# Mutational analysis of a nanobody against a Streptomyces YrhB family protein

The target was a YrhB family protein from Streptomyces, possibly a single domain of it. The site comprised helical residues, strand residues and the loops around them, and the binder was a 117-residue nanobody.

Target sequence: MIEESRARELAEEFAKGYSLEMEFAIMPRPPVRRGDIAYFGCQSATFLRTRNWRDMAVGGGPVAVNLVTGECRMLGADEAAEMEL

Starting nanobody: QVQLVESGGGLVQAGDSLRLSCAASGRTSSILYMGWFRQAPGKERERVASIIGTFGLKDYADSVKGRFTISRDNAKRTLYLQMNTLKPEDTAVYYCAAKDSSGNHYWGQGTQVTVSS

Folding the sequences together gives this model.
Amino acid sequence: MIEESRARELAEEFAKGYSLEMEFAIMPRPPVRRGDIAYFGCQSATFLRTRNWRDMAVGGGPVAVNLVTGECRMLGADEAAEMEL
Amino acid sequence: QVQLVESGGGLVQAGDSLRLSCAASGRTSSILYMGWFRQAPGKERERVASIIGTFGLKDYADSVKGRFTISRDNAKRTLYLQMNTLKPEDTAVYYCAAKDSSGNHYWGQGTQVTVSS
């Protein structure tokens, strides 16, 4: 199992590279663990600096990190809502 | 499609504590942001505290840090604001606010908090 600190590094690299039009970053908060998956809160880097809710990105869903494989993916809004994330 | 209803406001004396509640109903699973705003007479509405979803990213206005605590009970779909060491300058209408995953903003009706010296 990948350690949480390493999983966070993977999520940060993934979020930063996810879109060339919008810089995403990982929230400075603990992930939610569900089985072998760690879910890291993700939002626009701008919102994380300004904390203005007008700067929040649509589609900045959690980044899921598989703690066994290290694979990352961005959750869509509908999937995140269904998972109560 | 999200309804927010505040409660817990009232008249208190300086130094007292008060706890505000905001009950959310409707399509609450799509809410990304919840927060408390306040508006004093003759002033602009200002952010007091906010919390981001399950991940619990919290933010506070400088004027309330150390005195107010935001929290959320996900099972009850309720947002709380614990207000300790209240001051006359905290007198305002307090509004619950939310932003959903589509970018829509929702406001409650507001609850009056009055702090007398």

Residues are numbered sequentially along each chain, without an antibody numbering scheme. All structures and binding outcomes came from computation, not measurement.

Initially, the binder's Y33, F37, A97, K99, H105 and W107 surrounded target W53, while its L32, Y33 and K99 met target M56. Its CDR2 loop covered the target's M27 to R29, F47, R51 and neighbouring strands. Each step was compared with the working design, the best obtained up to that point.

## Step 1: S30N, L57I and S102T

Carrying S30N, L57I and S102T, the binder was predicted to bind far less readily, and no reliable pose emerged. Binder S30 and S102 had only grazed the target, whereas L57 had rested on target M27, P28, R29 and R51. Branching nearer the backbone may have spoiled that fit, although the mutations were not separated. The starting design was kept.

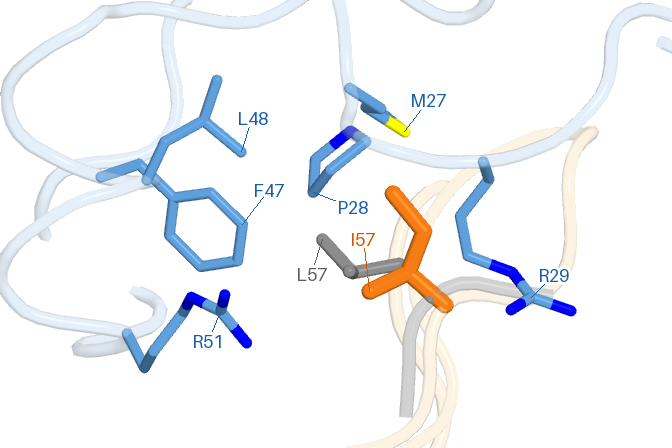
L57I overlaid on the earlier pose near target M27, P28, R29 and R51, with the old side chain gray, the new one orange and target residues blue. Throughout, dashed lines are the polar contacts of just the one model drawn; some don't hold up in repeat predictions, and the text doesn't count them.

## Step 2: S101A and S102D

Predicted affinity after S101A and S102D stood far below that of the working design. Both CDR3 serines had lain lightly against target V58, with S101 also near target A77. Such marginal contacts did not explain the loss of a dependable pose, and the pair was discarded.

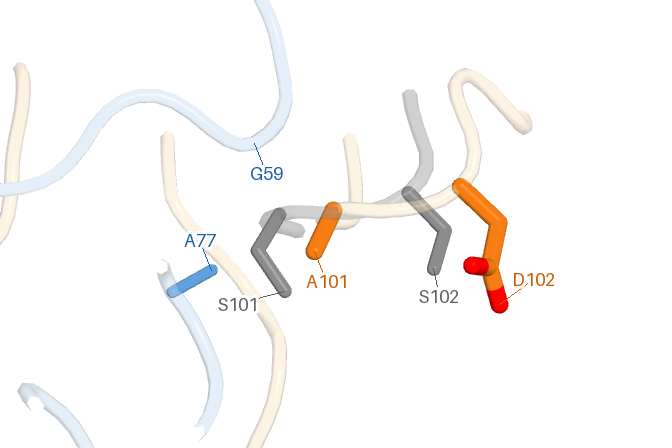
S101A and S102D beside target G59 and A77.

## Step 3: K58I

With K58I present, the binder's modelled hold tightened. The CDR2 lysine had brushed target R51, and isoleucine made no persistent contact. The gain may have come from removing a positive charge near that arginine, or from steadying the binder's backbone. K58I entered the working design.

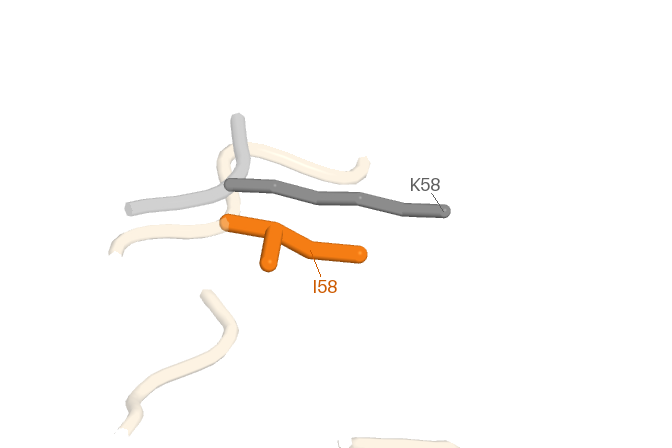
K58I, with no target residue close enough to be drawn.

## Step 4: T54I, G56S and D59N

With T54I, G56S and D59N introduced, predicted affinity fell sharply, and the complex could not be modelled reliably. Binder T54 had hydrogen-bonded to the backbone of target E84, G56 had bonded through its backbone to target R29, and D59 had formed a salt bridge with target R51. Losing the hydroxyl, the glycine's flexibility or the charge could each have mattered. None was retained.

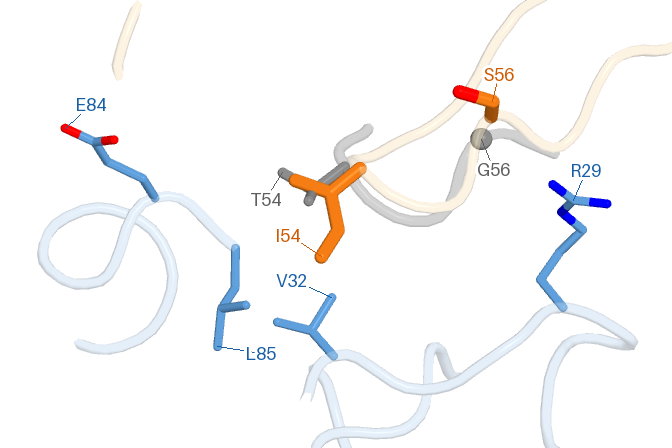
T54I and G56S overlaid on the earlier pose near target R29, V32, E84 and L85.

## Step 5: I58P

Following I58P, the target was predicted to be bound far worse, with no credible pose. Binder I58 had lacked a lasting contact, so the cause was probably structural: proline has no amide hydrogen and restricts the backbone, here between the contacting residues L57 and D59. Isoleucine stayed.

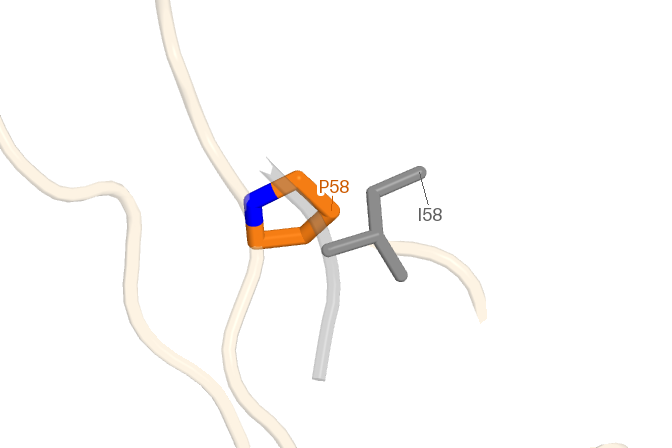
I58P, with no target residue within drawing range.

## Step 6: Y33W, S101I and H105R

Bearing Y33W, S101I and H105R, the binder was expected to bind more readily. Its W33 kept the tyrosine's contacts with target W53 and M56 and also reached target F47, as suited a broader ring. Binder I101 settled against target A77, while R105 stayed on target W53 and met target R54 despite their like charges. The binder's framework R47 also gained a hydrogen bond to the backbone of target R51. All three mutations were carried forward, their shares unresolved by this step.

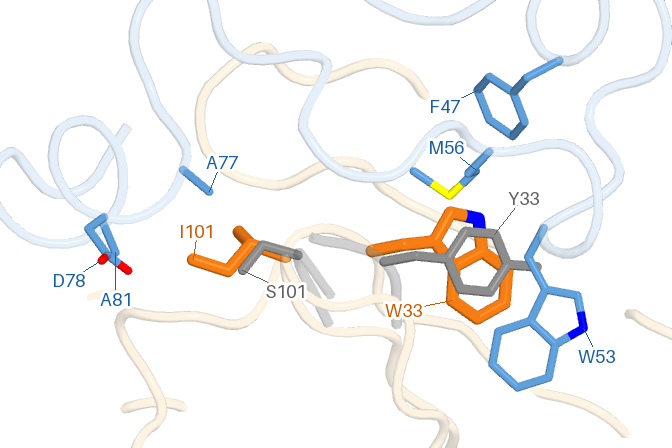
Y33W and S101I with target F47, W53, M56 and A77.

## Step 7: F55L and G103D

Computed affinity after F55L and G103D lay far below that of the working design, and no trustworthy pose remained. Binder F55 had occupied a largely hydrophobic patch of target M27, V32, Y39, F40, G41 and P62, which leucine might fill poorly. However, replacing binder G103 placed a charge near target V58 and could also have been responsible. Both were dropped.

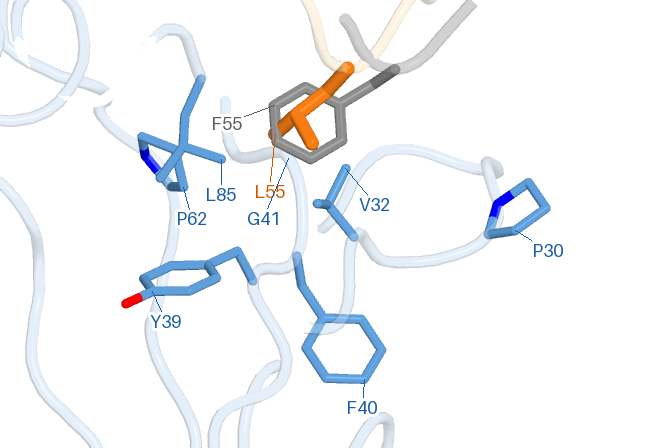
F55L among target V32, Y39, F40, G41 and P62.

## Step 8: G103F

Once G103F was present, the predicted hold loosened greatly. Glycine had scarcely reached target V58, whereas phenylalanine lay across target M56, A57 and V58. Meanwhile, binder K99 left target M56, and binder R47 lost its bond to target R51. The ring seemingly gained contact by disturbing the existing fit, and glycine was kept.

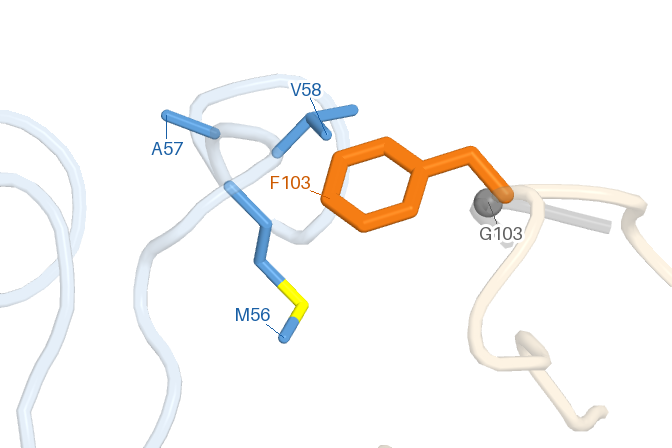
G103F beside target M56, A57 and V58.

## Step 9: L32V, F55V and G56Y

With L32V, F55V and G56Y introduced, modelled affinity dropped steeply, leaving no reliable pose. The valines shortened the binder side chains that had met target M56 and the patch around target Y39. Tyrosine added bulk where the binder's backbone had bonded to target R29. Any of these could have been harmful, and the set was rejected.

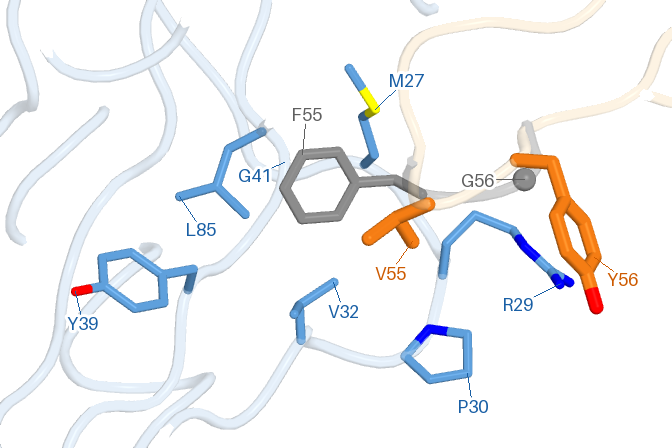
F55V and G56Y overlaid on the earlier pose near target M27, R29, V32 and Y39.

## Step 10: A97L

Following A97L, predicted binding was far worse, and the binder could not be placed with confidence. Its A97, at the base of CDR3, had sat against target W53. A methyl group probably left room for the indole that leucine did not. Alanine was retained.

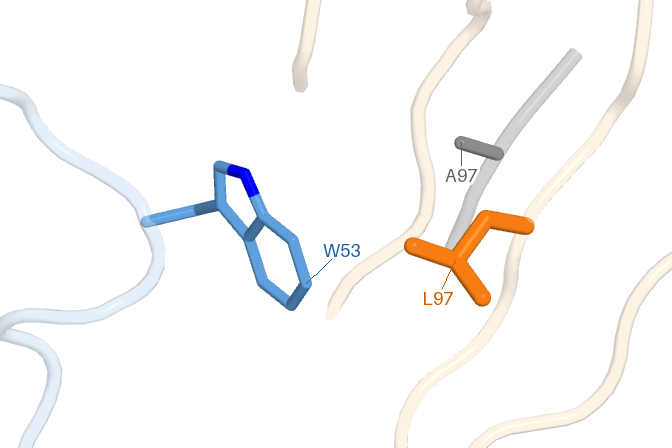
A97L next to target W53.

## Step 11: G103Y

Given G103Y, the binder was predicted to engage the target far less readily. Unlike the barely contacting glycine, tyrosine covered target M56, A57 and V58 and hydrogen-bonded to the backbones of M56 and V58. Yet binder R47 again lost its bond to target R51. Both aromatic substitutions thus suggested that bulk here disturbed the wider interface, and G103 remained.

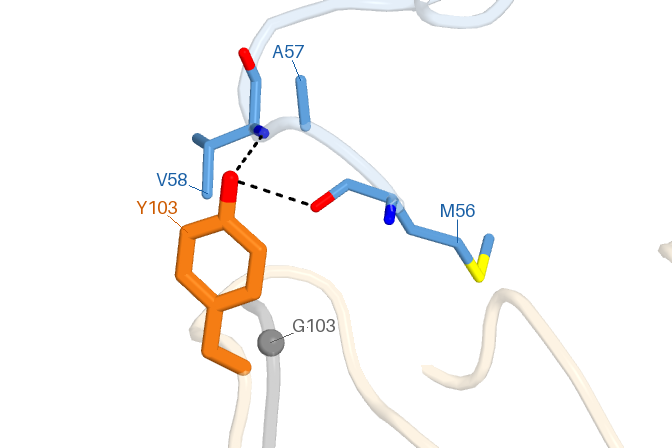
G103Y beside target M56, A57 and V58.

## Step 12: L32I

Expected affinity after L32I stood far below that of the working design, without a dependable pose. The CDR1 leucine had rested on target M56. Because isoleucine is equally large and similarly hydrophobic, its branching probably upset either that contact or the loop's shape. Leucine stayed.

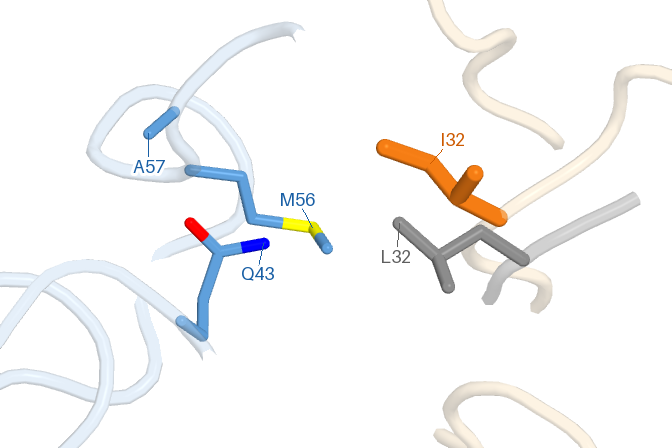
L32I near target Q43, M56 and A57.

## Step 13: K99A

With K99A present, the modelled hold was about the same. Binder K99 had hydrogen-bonded to the backbone of target W53 and lain against W53 and M56; alanine kept only the packing on W53. The lysine's additional interactions apparently contributed little overall. The working design was unchanged.

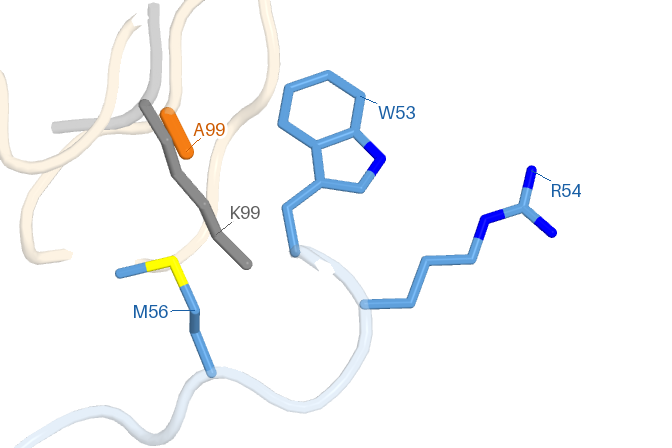
K99A with target W53, R54 and M56.

## Step 14: W33Y

With the reversion W33Y introduced, predicted affinity fell. Tyrosine still met target W53 and M56 but no longer reached target F47, and the bond from binder R47 to target R51 disappeared. This isolated a benefit of tryptophan, plausibly its broader ring, and W33 was kept.

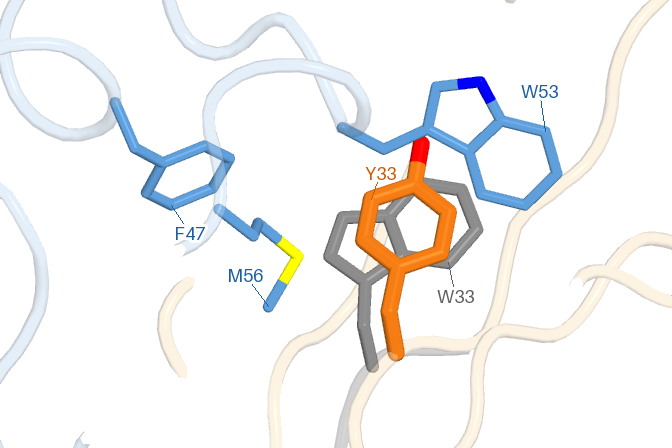
W33Y with target F47, W53 and M56.

## Step 15: S29W

Following S29W, the target was expected to be bound far worse, and no convincing pose was found. Binder S29 had only skimmed target A81. That contact explained little, although tryptophan may have crowded the target helix or reshaped CDR1. The mutation was discarded.

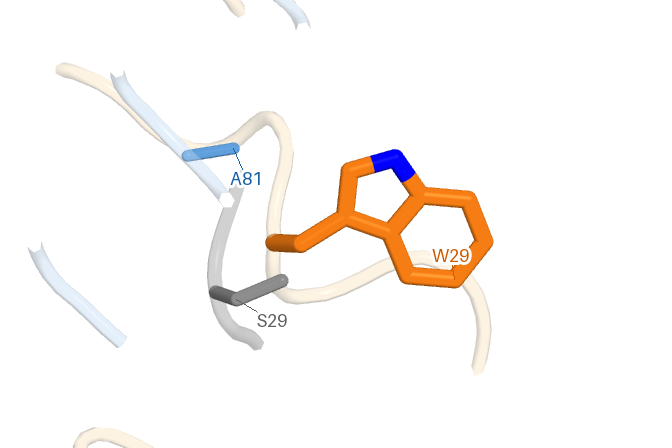
S29W near target A81.

## Step 16: T54F, A98P and K99S

Carrying T54F, A98P and K99S, the binder was predicted to bind far less readily and had no reliable pose. Phenylalanine lacked the hydroxyl of binder T54, which had bonded to the backbones of target E84 and L85. Proline could have distorted CDR3 beside target W53. K99S seemed a less likely cause, since alanine had been tolerated there. None was adopted.

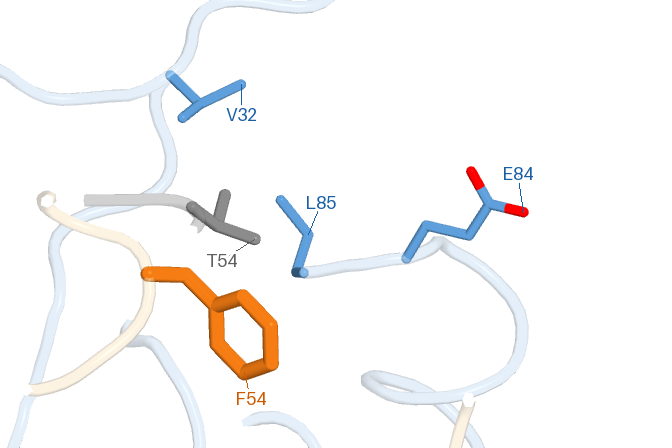
T54F overlaid on the earlier pose near target V32, E84 and L85.

## Step 17: G56R

Predicted affinity after G56R lay far below that of the working design, with no credible pose. Binder G56 had bonded through its backbone to target R29. Serine and tyrosine had also fared badly here, though alongside other mutations, suggesting that the turn needed glycine's small size or flexibility. Glycine remained.

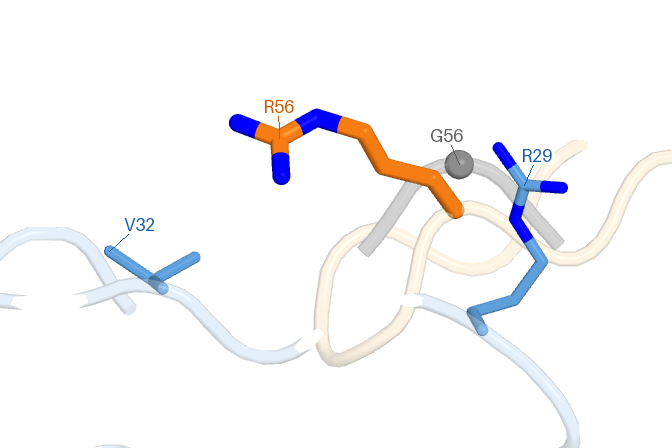
G56R overlaid on the earlier pose near target R29 and V32.

## Step 18: I58F and I101R

With I58F and I101R present, the computed hold tightened. Binder position 58, previously just grazing target R51, now bonded to it through the backbone. Where I101 had rested on target A77, binder R101 extended along A77, A80 and A81 and hydrogen-bonded to the backbone of target L85. Arginine's long aliphatic stem and polar tip plausibly suited that surface. Binder D59 lost its salt bridge to target R51, but both mutations were adopted, with neither separately credited.

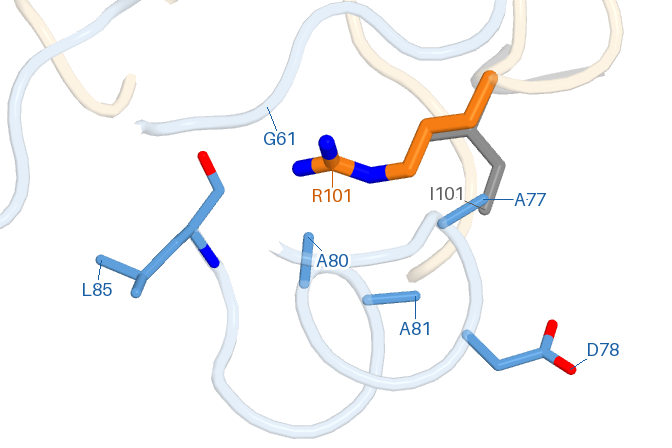
I101R alongside target A77, A80, A81 and L85.

## Step 19: I52A, K99Q and R105I

With I52A, K99Q and R105I introduced, predicted affinity fell sharply, and no dependable pose remained. Binder I52 had bridged target M27 and F47, which alanine was probably too short to do, while K99 and R105 had flanked target W53. Any benefit from removing the like charge near target R54 was not apparent in this combination. The working design was kept.

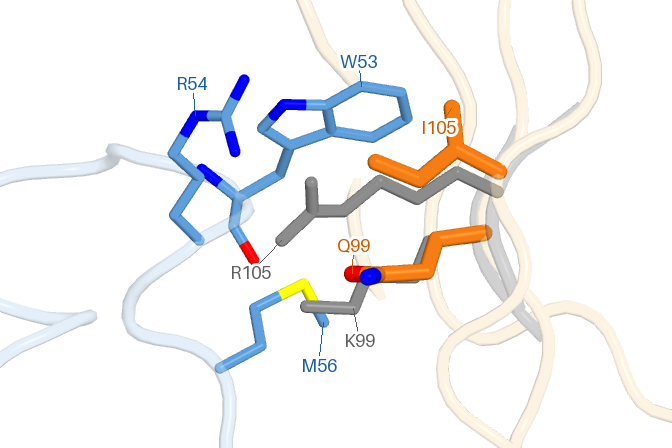
K99Q and R105I overlaid on the earlier pose near target W53, R54 and M56.

## The final design and the target's preferences

The best design came from step 18 and differed from the start by Y33W, K58F, S101R and H105R. It was predicted to bind far better than the starting nanobody, with a confidently modelled interface.

Final nanobody: QVQLVESGGGLVQAGDSLRLSCAASGRTSSILWMGWFRQAPGKERERVASIIGTFGLFDYADSVKGRFTISRDNAKRTLYLQMNTLKPEDTAVYYCAAKDRSGNRYWGQGTQVTVSS

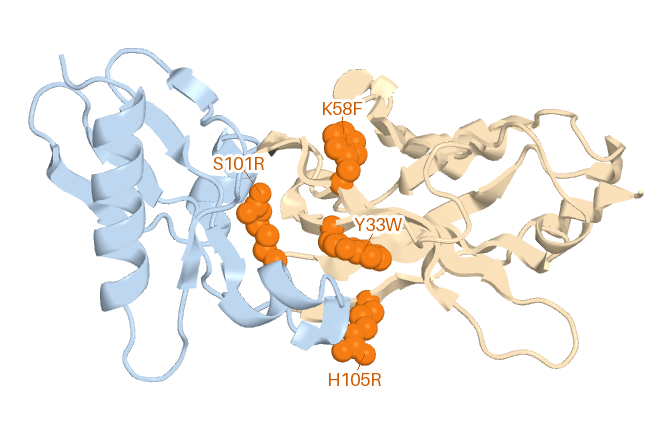
The final complex, with the target pale blue, the binder pale orange and side chains differing from the start as orange spheres.

The predictions favored enclosing target W53 with the binder's W33, F37, A97, R105 and W107. Tryptophan at binder position 33 also reached target F47 and M56, position 97 appeared to need a small side chain, and leucine was preferred to isoleucine at 32. Binder K99 could be shortened to alanine with little change.

In CDR2, the favored designs kept an aromatic F55 on the patch around target Y39, hydrophobic I52 and L57 by target M27, T54 beside target L85, and glycine at 56 against target R29. Of these, only the glycine was tested alone. Uncharged isoleucine or phenylalanine suited binder position 58, and arginine at 101 spanned the target's A77 to A81 surface, although phenylalanine and arginine were only assessed together.

The predictions disfavored proline at binder position 58, bulky residues at 29, 56, 97 and 103, and additional contacts made at the expense of the existing fit.